# Side-chain swaps in a minibinder against a DUF2383 domain-containing protein

The target is a DUF2383 domain-containing protein from Bacillota.

Target sequence: MISYAEQELLETIVKNTSRSLQDIYTVLGKVYDDELALDLNIQAAGYSGIKEKAANCLFETGNVPPLLGVMERAKRWGMLQAKTALNVNTGYMANMLAKEERLRRSDMQKATQKLEICGKESETIAQEFLNLEEKNIRILQNYCRKKEKKSAKNG

Starting binder sequence: MSKKEIIKRIARIVKQFIDFINEEGDGVFAKYSIEEKIEFLEWLAELLYEIIKKYGVDPDDLVDAIGDVLIEAFGSEKFVDVLKKYIKELEEE

This is the structural model for those sequences.
């Protein structure tokens, strides 16, 4: 049995990983930079693994993992498609995805602050998500500044 | 690319997702309360405003380009005017 607070945290994890996966897959076909495409596939695998852990915890406690509603999925698709309709520059696309991940990071941080106890599996999975977000956001931000880095001709 | 072509491309995408929502939701916009319709239009206004600001397109032209789908989905041409009003309010901030 898990508390309502733990169930809510696990549901937040499933929803946020679902949002991250949808964002990646919505734009992946427009990504022409092979390095970014590889990084996004690695990020998707990470979110998928965390989503599976959270969903399994919900299943094992008799709960059905949540799905994103049609309205949210369509709005997210439409937003991403409209923003990339005329600009598929690597730095721009990475920045766009990074902004969305920063919102999910904030949402997850708030969700973890509501926990009354430490050391639960749900909190461990939430921390895995936050650790992954720190890594993934940094990777995306590096693409935003890729053109600002000067090539060193010391090789 | 011309501002006219930019409007055409964005309008096509916006009309596509409005139609998708309405089809998958079995006419969901017709079932919305006035408050729910307004909430969607506020969200849409913010999205369109970002595009308008980035590309310098005429806000009224962009909204008019999606007007037929808005009227069909929401049931009244007044919602076209509401969307235009929200975008203008965002510009005046």
């Amino acid at each position: 049995m898990i508390s309502y607070a733990e169930q809510e945290l696990l549901e937040t994890i499933v929803k946020n990983t679902s949002r991250s996966l949808q964002d990646i897959y919505t734009v992946l076909g427009k990504v022409y930079d092979d390095e970014l495409a590889l990084d996004l596939n690695i990020q998707a695998a990470g979110y998928s693994g965390i989503k599976e852990k959270a969903a399994n915890c919900l299943f094992e406690t008799g709960n059905v993992p949540p799905l994103l509603g049609v309205m949210e999925r369509a709005k997210r698709w439409g937003m991403l498609q409209a923003k990339t309709a005329l600009n598929v520059n690597t730095g721009y696309m990475a920045n766009m995805l990074a902004k969305e991940e920063r919102l999910r990071r904030s949402d997850m941080q708030k969700a973890t602050q509501k926990l009354e106890i430490c050391g639960k599996e749900s909190e461990t999975i939430a921390q895995e998500f936050l650790n992954l977000e720190e890594k993934n956001i940094r990777i995306l931000q590096n693409y935003c500044r890729k053109k600002e880095k000067k090539s060193a001709k010391n090789g | 690319m011309s501002k006219k072509e930019i409007i055409k491309r964005i309008a096509r995408i916006v009309k596509q997702f409005i139609d998708f929502i309405n089809e998958e939701g079995d006419g969901v916009f017709a079932k919305y309360s006035i408050e729910e319709k307004i909430e969607f239009l506020e969200w849409l206004a913010e999205l369109l405003y970002e595009i308008i600001k980035k590309y310098g397109v005429d806000p009224d032209d962009l909204v008019d380009a999606i007007g037929d789908v808005l009227i069909e989905a929401f049931g009244s041409e007044k919602f076209v005017d509401v969307l235009k009003k929200y975008i203008k309010e965002l510009e005046e901030e």

All structures and changes in binding described here are predictions of a computational model, not experimental observations.

## 1. Y32L

Binder Y32 lies in a loop and rests against target M71. With leucine in its place, the variant ranks lower than the starting design, which remains the incumbent. The complex cannot be modelled reliably, so no new contacts can be assigned. Methionine sits well against aromatic rings, and a smaller, branched side chain may be a poor substitute.

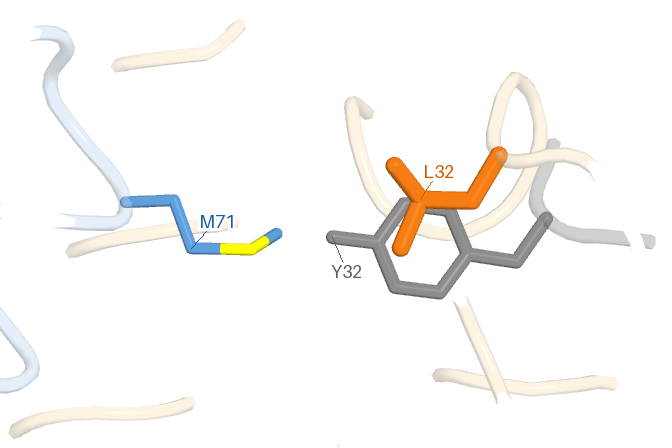
Y32L beside target M71, with the old side chain in gray, the new one in orange and target residues in blue. In every panel, a dashed line is a polar contact in that particular model; the text follows the consensus of the predictions, so the two can differ.

## 2. Y32F

Y32F keeps the ring that meets target M71 and removes only its hydroxyl. The swap is predicted to be damaging, and the starting design stays. The binder's placement is again uncertain. A ring alone appears insufficient, which suggests a role for the hydroxyl, although the contacts identify no partner for it.

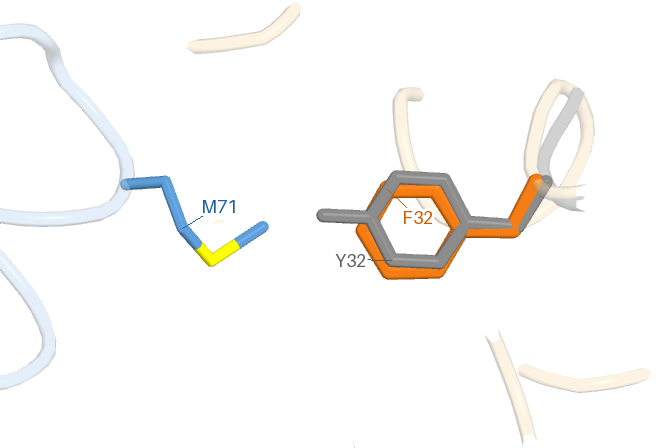
Y32F near target M71, with the variant superimposed on the earlier design's pose.

## 3. K54E

Binder K54, in helix 2, only grazes target N87 and Y92, and K54E reverses its charge. This variant ranks far higher and becomes the incumbent.

E54 itself merely brushes Y92. Elsewhere, binder I10 and I51 gain contact with target L86 and binder W43 with target M79, while binder E24 and F40 lose target V70 and K75, respectively. The target helix is rich in lysine and arginine, so a more negative binder may settle against it better, but no direct salt bridge from E54 accounts for the gain.

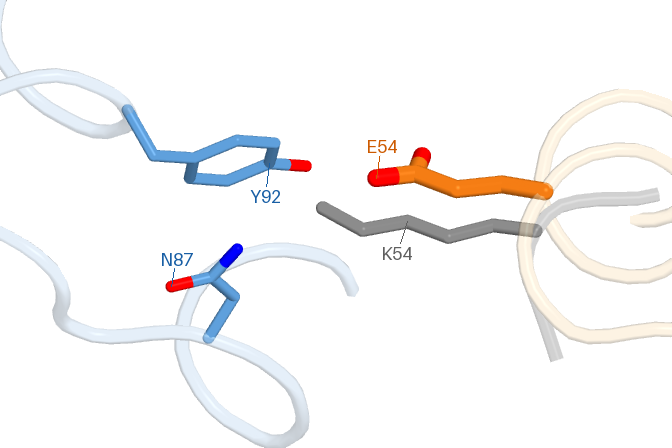
K54E with target N87 and Y92.

## 4. M1L/W43Y

Binder M1 touches target L86, and binder W43, in helix 2, lies against target K75 and M79. Together the swaps are predicted to be severely damaging, and neither is kept.

L1 still meets L86. Y43 retains contact with K75 and hydrogen-bonds to the backbone of K75 and M79, while binder L47 gains target A82. The smaller ring no longer packs against M79, a loss the hydrogen bonds may fail to offset, though the paired swaps leave the cause unresolved.

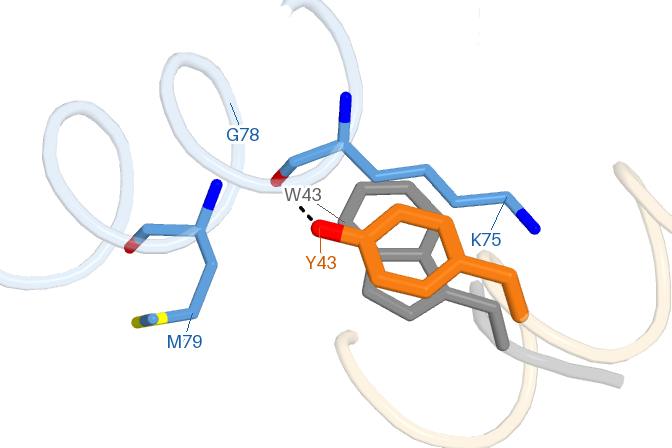
W43Y with target K75, G78 and M79.

## 5. I13V/E39D

Both swaps shorten a side chain by one carbon. Binder I13, in helix 1, contacts target Q81, A82 and A85, while binder E39, in helix 2, is only marginally in reach of target K75. The pair is predicted to be advantageous, making K54E/I13V/E39D the incumbent.

V13 keeps Q81 and A82 but releases A85, and D39 forms a salt bridge with K75. Binder F20 also gains target W77, and binder L47 gains A82. A better placed charge or a closer fit of the helices could be responsible, and the two contributions cannot be separated.

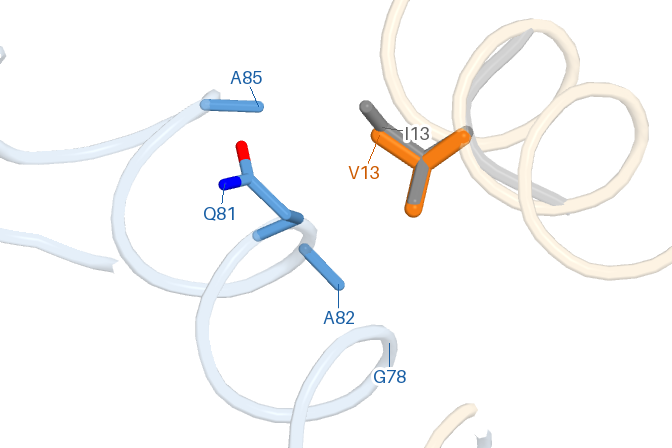
I13V with target G78, Q81, A82 and A85.

## 6. K53E

Binder K53, in helix 2, has no persistent contact with the target. Reversing its charge gives a variant that ranks lower, so the incumbent stands.

E53 finds no partner either. In helix 1, binder F17 shifts from target A74 toward W77 and G78, binder Q16 loses W77, and binder R9 loses its side-chain contact with target A85. These distant changes do not clearly explain the result, but added negative charge is evidently not favored everywhere.

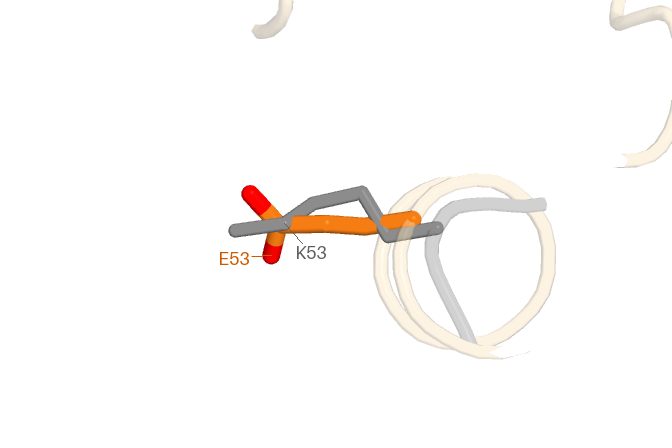
K53E, with no target residue near enough to be drawn.

## 7. Y32L

Y32L returns, now in the K54E/I13V/E39D background, where binder Y32 still touches target M71. The variant ranks far below the incumbent and is discarded.

This time the complex can be modelled, and L32 does reach M71. Binder F17 gains target W77 and G78, while binder R9, Q16 and F20 lose packing with target A85, W77 and R73, respectively. As in variants 1 and 2, a hydrophobic side chain seems unable to stand in for the whole tyrosine.

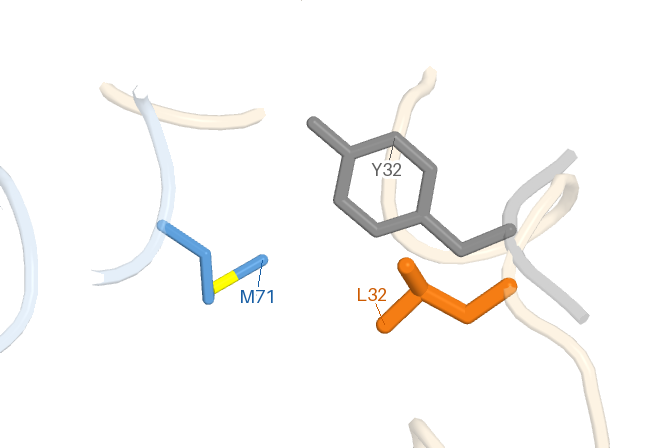
Y32L with target M71.

## 8. F20T

Binder F20, in helix 1, spans target R73, A74 and W77. Replacing it with a small, polar threonine is predicted to be highly damaging, and the incumbent is unchanged.

T20 makes no lasting target contact. Binder R9 loses both its packing and its backbone hydrogen bond with target A85, and binder Q16 loses W77. Binder F17 gains target W77 and G78, and binder F40 gains target K75. The phenyl ring probably supplies the reach and flat surface needed to cover an alanine flanked by long side chains.

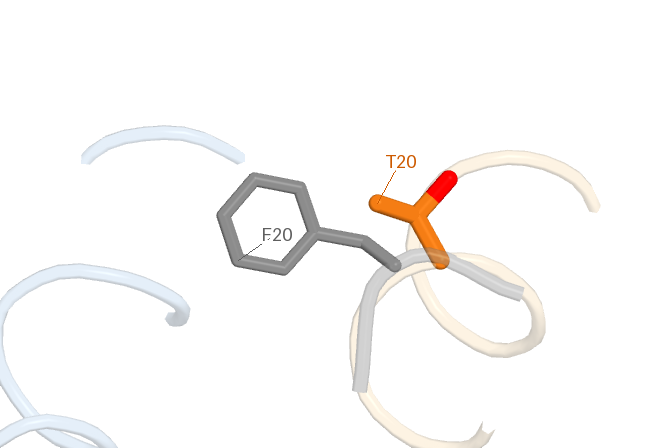
F20T, with the old binder superimposed on the new pose and no target residue close enough to show.

## 9. W43T

W43T alone removes the indole that covers target K75 and M79. The variant ranks much lower, and tryptophan is retained.

T43 touches K75 and hydrogen-bonds to it but does not reach M79. Binder F17 gains target G78, and binder R9 loses packing with target A85. As with Y43, a hydrogen bond appears while hydrophobic contact with M79 disappears, suggesting that broad nonpolar coverage is worth more here.

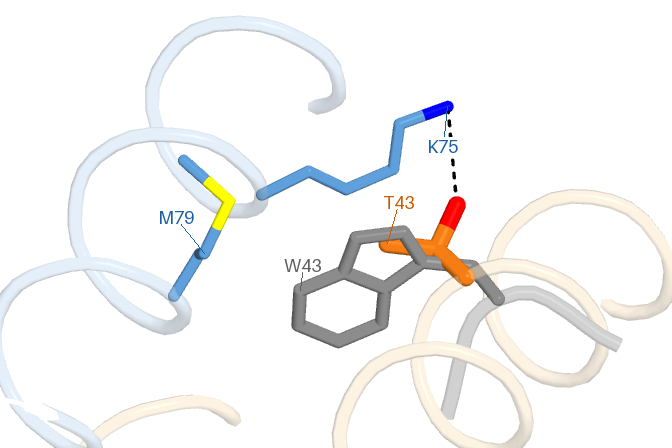
W43T with target K75 and M79.

## 10. F17S

Binder F17, in helix 1, contacts target A74 and K75, and F17S exchanges its ring for a small hydroxyl side chain. The variant ranks higher, so F17S joins the three earlier swaps in the incumbent.

S17 only skims target A74, W77 and G78, but binder V13 gains G78 and binder F20 gains target V70. Removing bulk plausibly lets helix 1 lie closer to the target, so that the neighboring residues fit better.

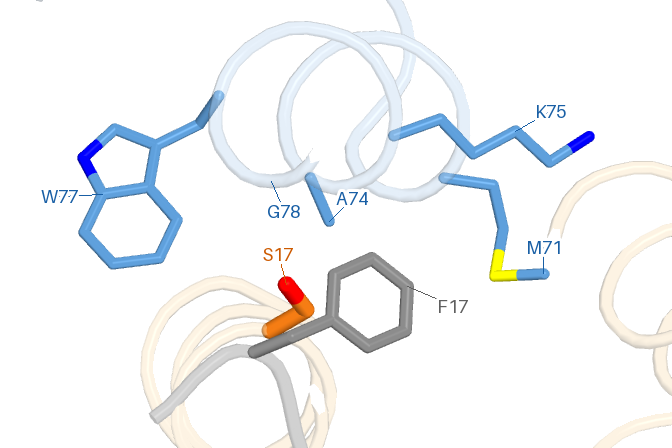
F17S with target M71, A74, K75, W77 and G78.

## 11. I51F

Binder I51, in helix 2, sits against target L86. Enlarging it to phenylalanine is predicted to be strongly damaging, and the swap is dropped.

F51 reaches target A82 and K83 as well as L86, and binder I21 gains target V70. However, binder I10 and L47 both lose A82. The ring appears to crowd out its neighbors, making its own contacts at the expense of a well-fitted aliphatic cluster.

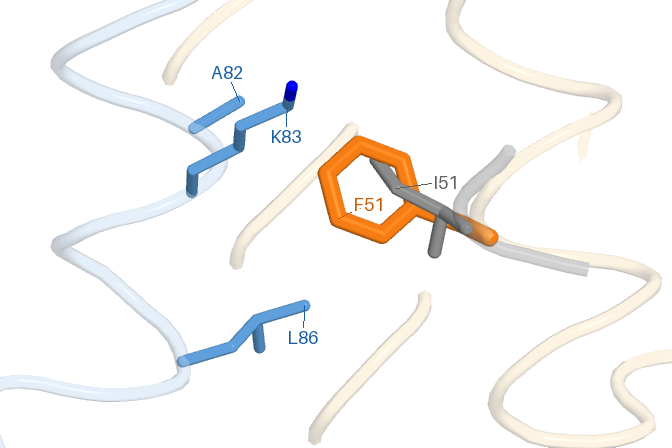
I51F with target A82, K83 and L86.

## 12. L47Y

Binder L47, in helix 2, bridges target M79 and A82. The tyrosine variant ranks far lower, leaving the incumbent in place.

Y47 keeps A82 but loses M79, and at target V70 binder E24 replaces binder F20. A long, rigid ring with a polar tip probably cannot fill this hydrophobic space as leucine does.

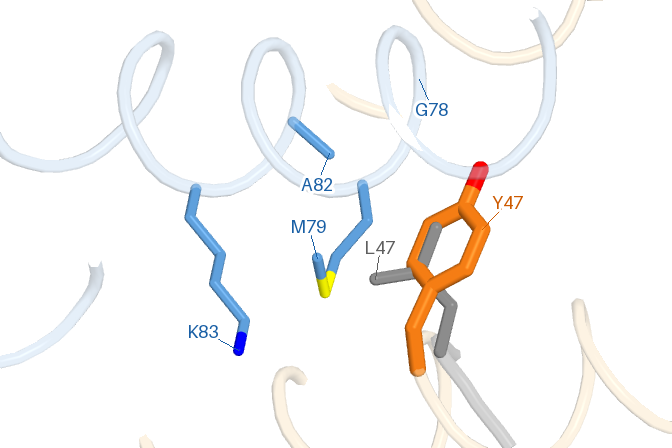
L47Y with target G78, M79, A82 and K83.

## 13. Y32M/W43Q

Two flexible side chains replace binder Y32, which touches target M71, and binder W43, which touches target K75 and M79. The combination is predicted to be severely damaging and is not carried forward.

No dependable model of the complex emerges, so contacts cannot be compared. Neither swap is isolated, but the result agrees with the earlier losses on replacing either aromatic residue alone.

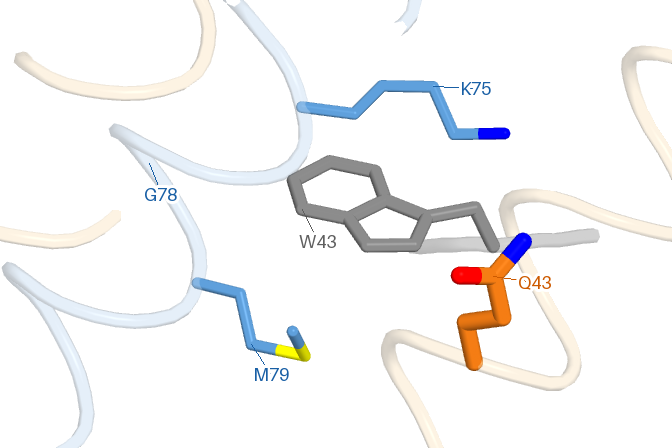
W43Q with target K75, G78 and M79.

## 14. I6T

Binder I6, early in helix 1, is one of several residues around target L86. Threonine is predicted to be tolerated: the variant ranks about level with the incumbent, which is retained.

T6 still contacts L86. Threonine keeps a branched shape and a methyl group, which may suffice where other binder residues share the coverage.

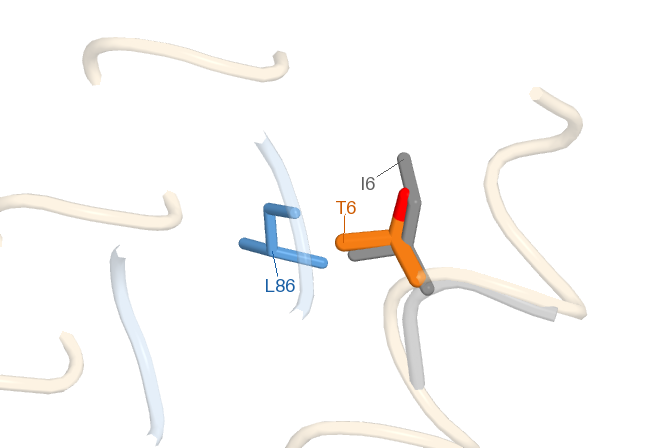
I6T with target L86.

## 15. S17Y

Binder S17 makes only glancing contact with target A74, W77 and G78, and S17Y puts a ring back at this position. The variant ranks far lower, so serine stays.

Y17 lies against target A74 and K75, as F17 did. Binder V13 loses G78, and binder F20 loses target V70 and R73. This largely reverses the changes in variant 10 and supports the inference that bulk here props the helices apart.

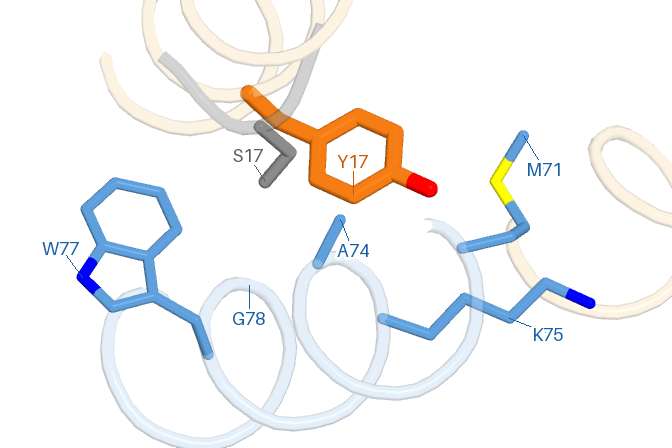
S17Y with target M71, A74, K75, W77 and G78.

## 16. E36T

Binder E36, in helix 2, lightly brushes target M71. With threonine, the ranking is essentially unchanged, and the incumbent is kept.

T36 makes fuller contact with M71. Binder I21, F29, Y32 and F40 already surround that methionine, so one more small contact may add little.

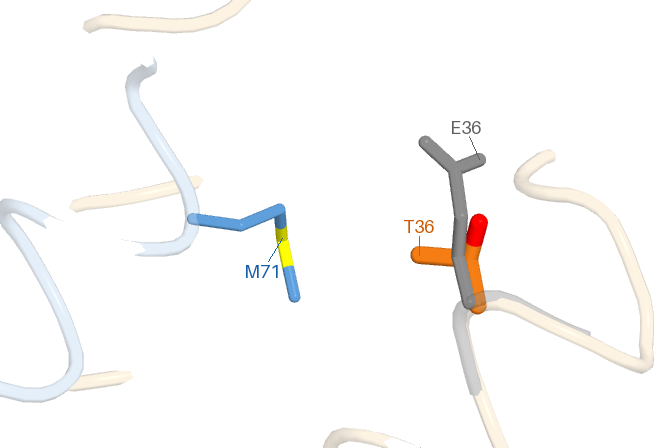
E36T with target M71.

## The final design and what the target favors

The best design is variant 10, carrying I13V/F17S/E39D/K54E. It ranks far higher than the starting design, and its interface is predicted with confidence.

Final binder sequence: MSKKEIIKRIARVVKQSIDFINEEGDGVFAKYSIEEKIDFLEWLAELLYEIIKEYGVDPDDLVDAIGDVLIEAFGSEKFVDVLKKYIKELEEE

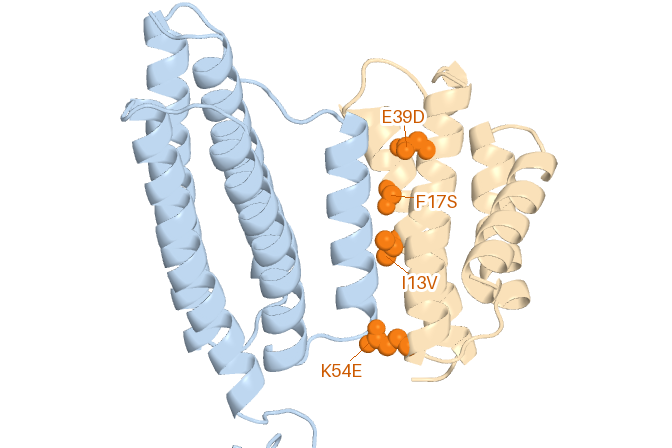
The final complex, with the target in pale blue, the binder in pale orange and side chains that differ from the start as orange spheres.

The predictions favor a binder whose two helices cradle the target helix from V70 to L86, with large side chains at specific sites. Binder position 20 prefers phenylalanine to a small polar residue, covering target V70, R73, A74 and W77. Position 43 prefers tryptophan across target K75 and M79. Position 32 prefers tyrosine at target M71, alongside binder I21, F29 and F40.

Where the target presents alanine and glycine, the models favor restraint. Position 17 does best small, with valine at 13 fitting beside it. Binder L47 and I51 suit the surface from target M79 to L86 better than the aromatic rings tried, and binder M1, I6, I10 and Y55 complete the cover of L86. Positions 6 and 36 tolerate threonine.

Acidic binder residues complement the basic side chains along this helix: E24 pairs with target R73, D39 with K75 and E50 with K83. Binder R9 adds a hydrogen bond to the backbone of target A85. Glutamate is favored at position 54 but not at 53, so charge needs to be judged site by site.

The predictions argue against shrinking the aromatic residues at 20, 32 and 43, trading hydrophobic coverage of target M79 for hydrogen bonds, and placing rings at 17, 47 or 51, where added bulk tends to cost other contacts.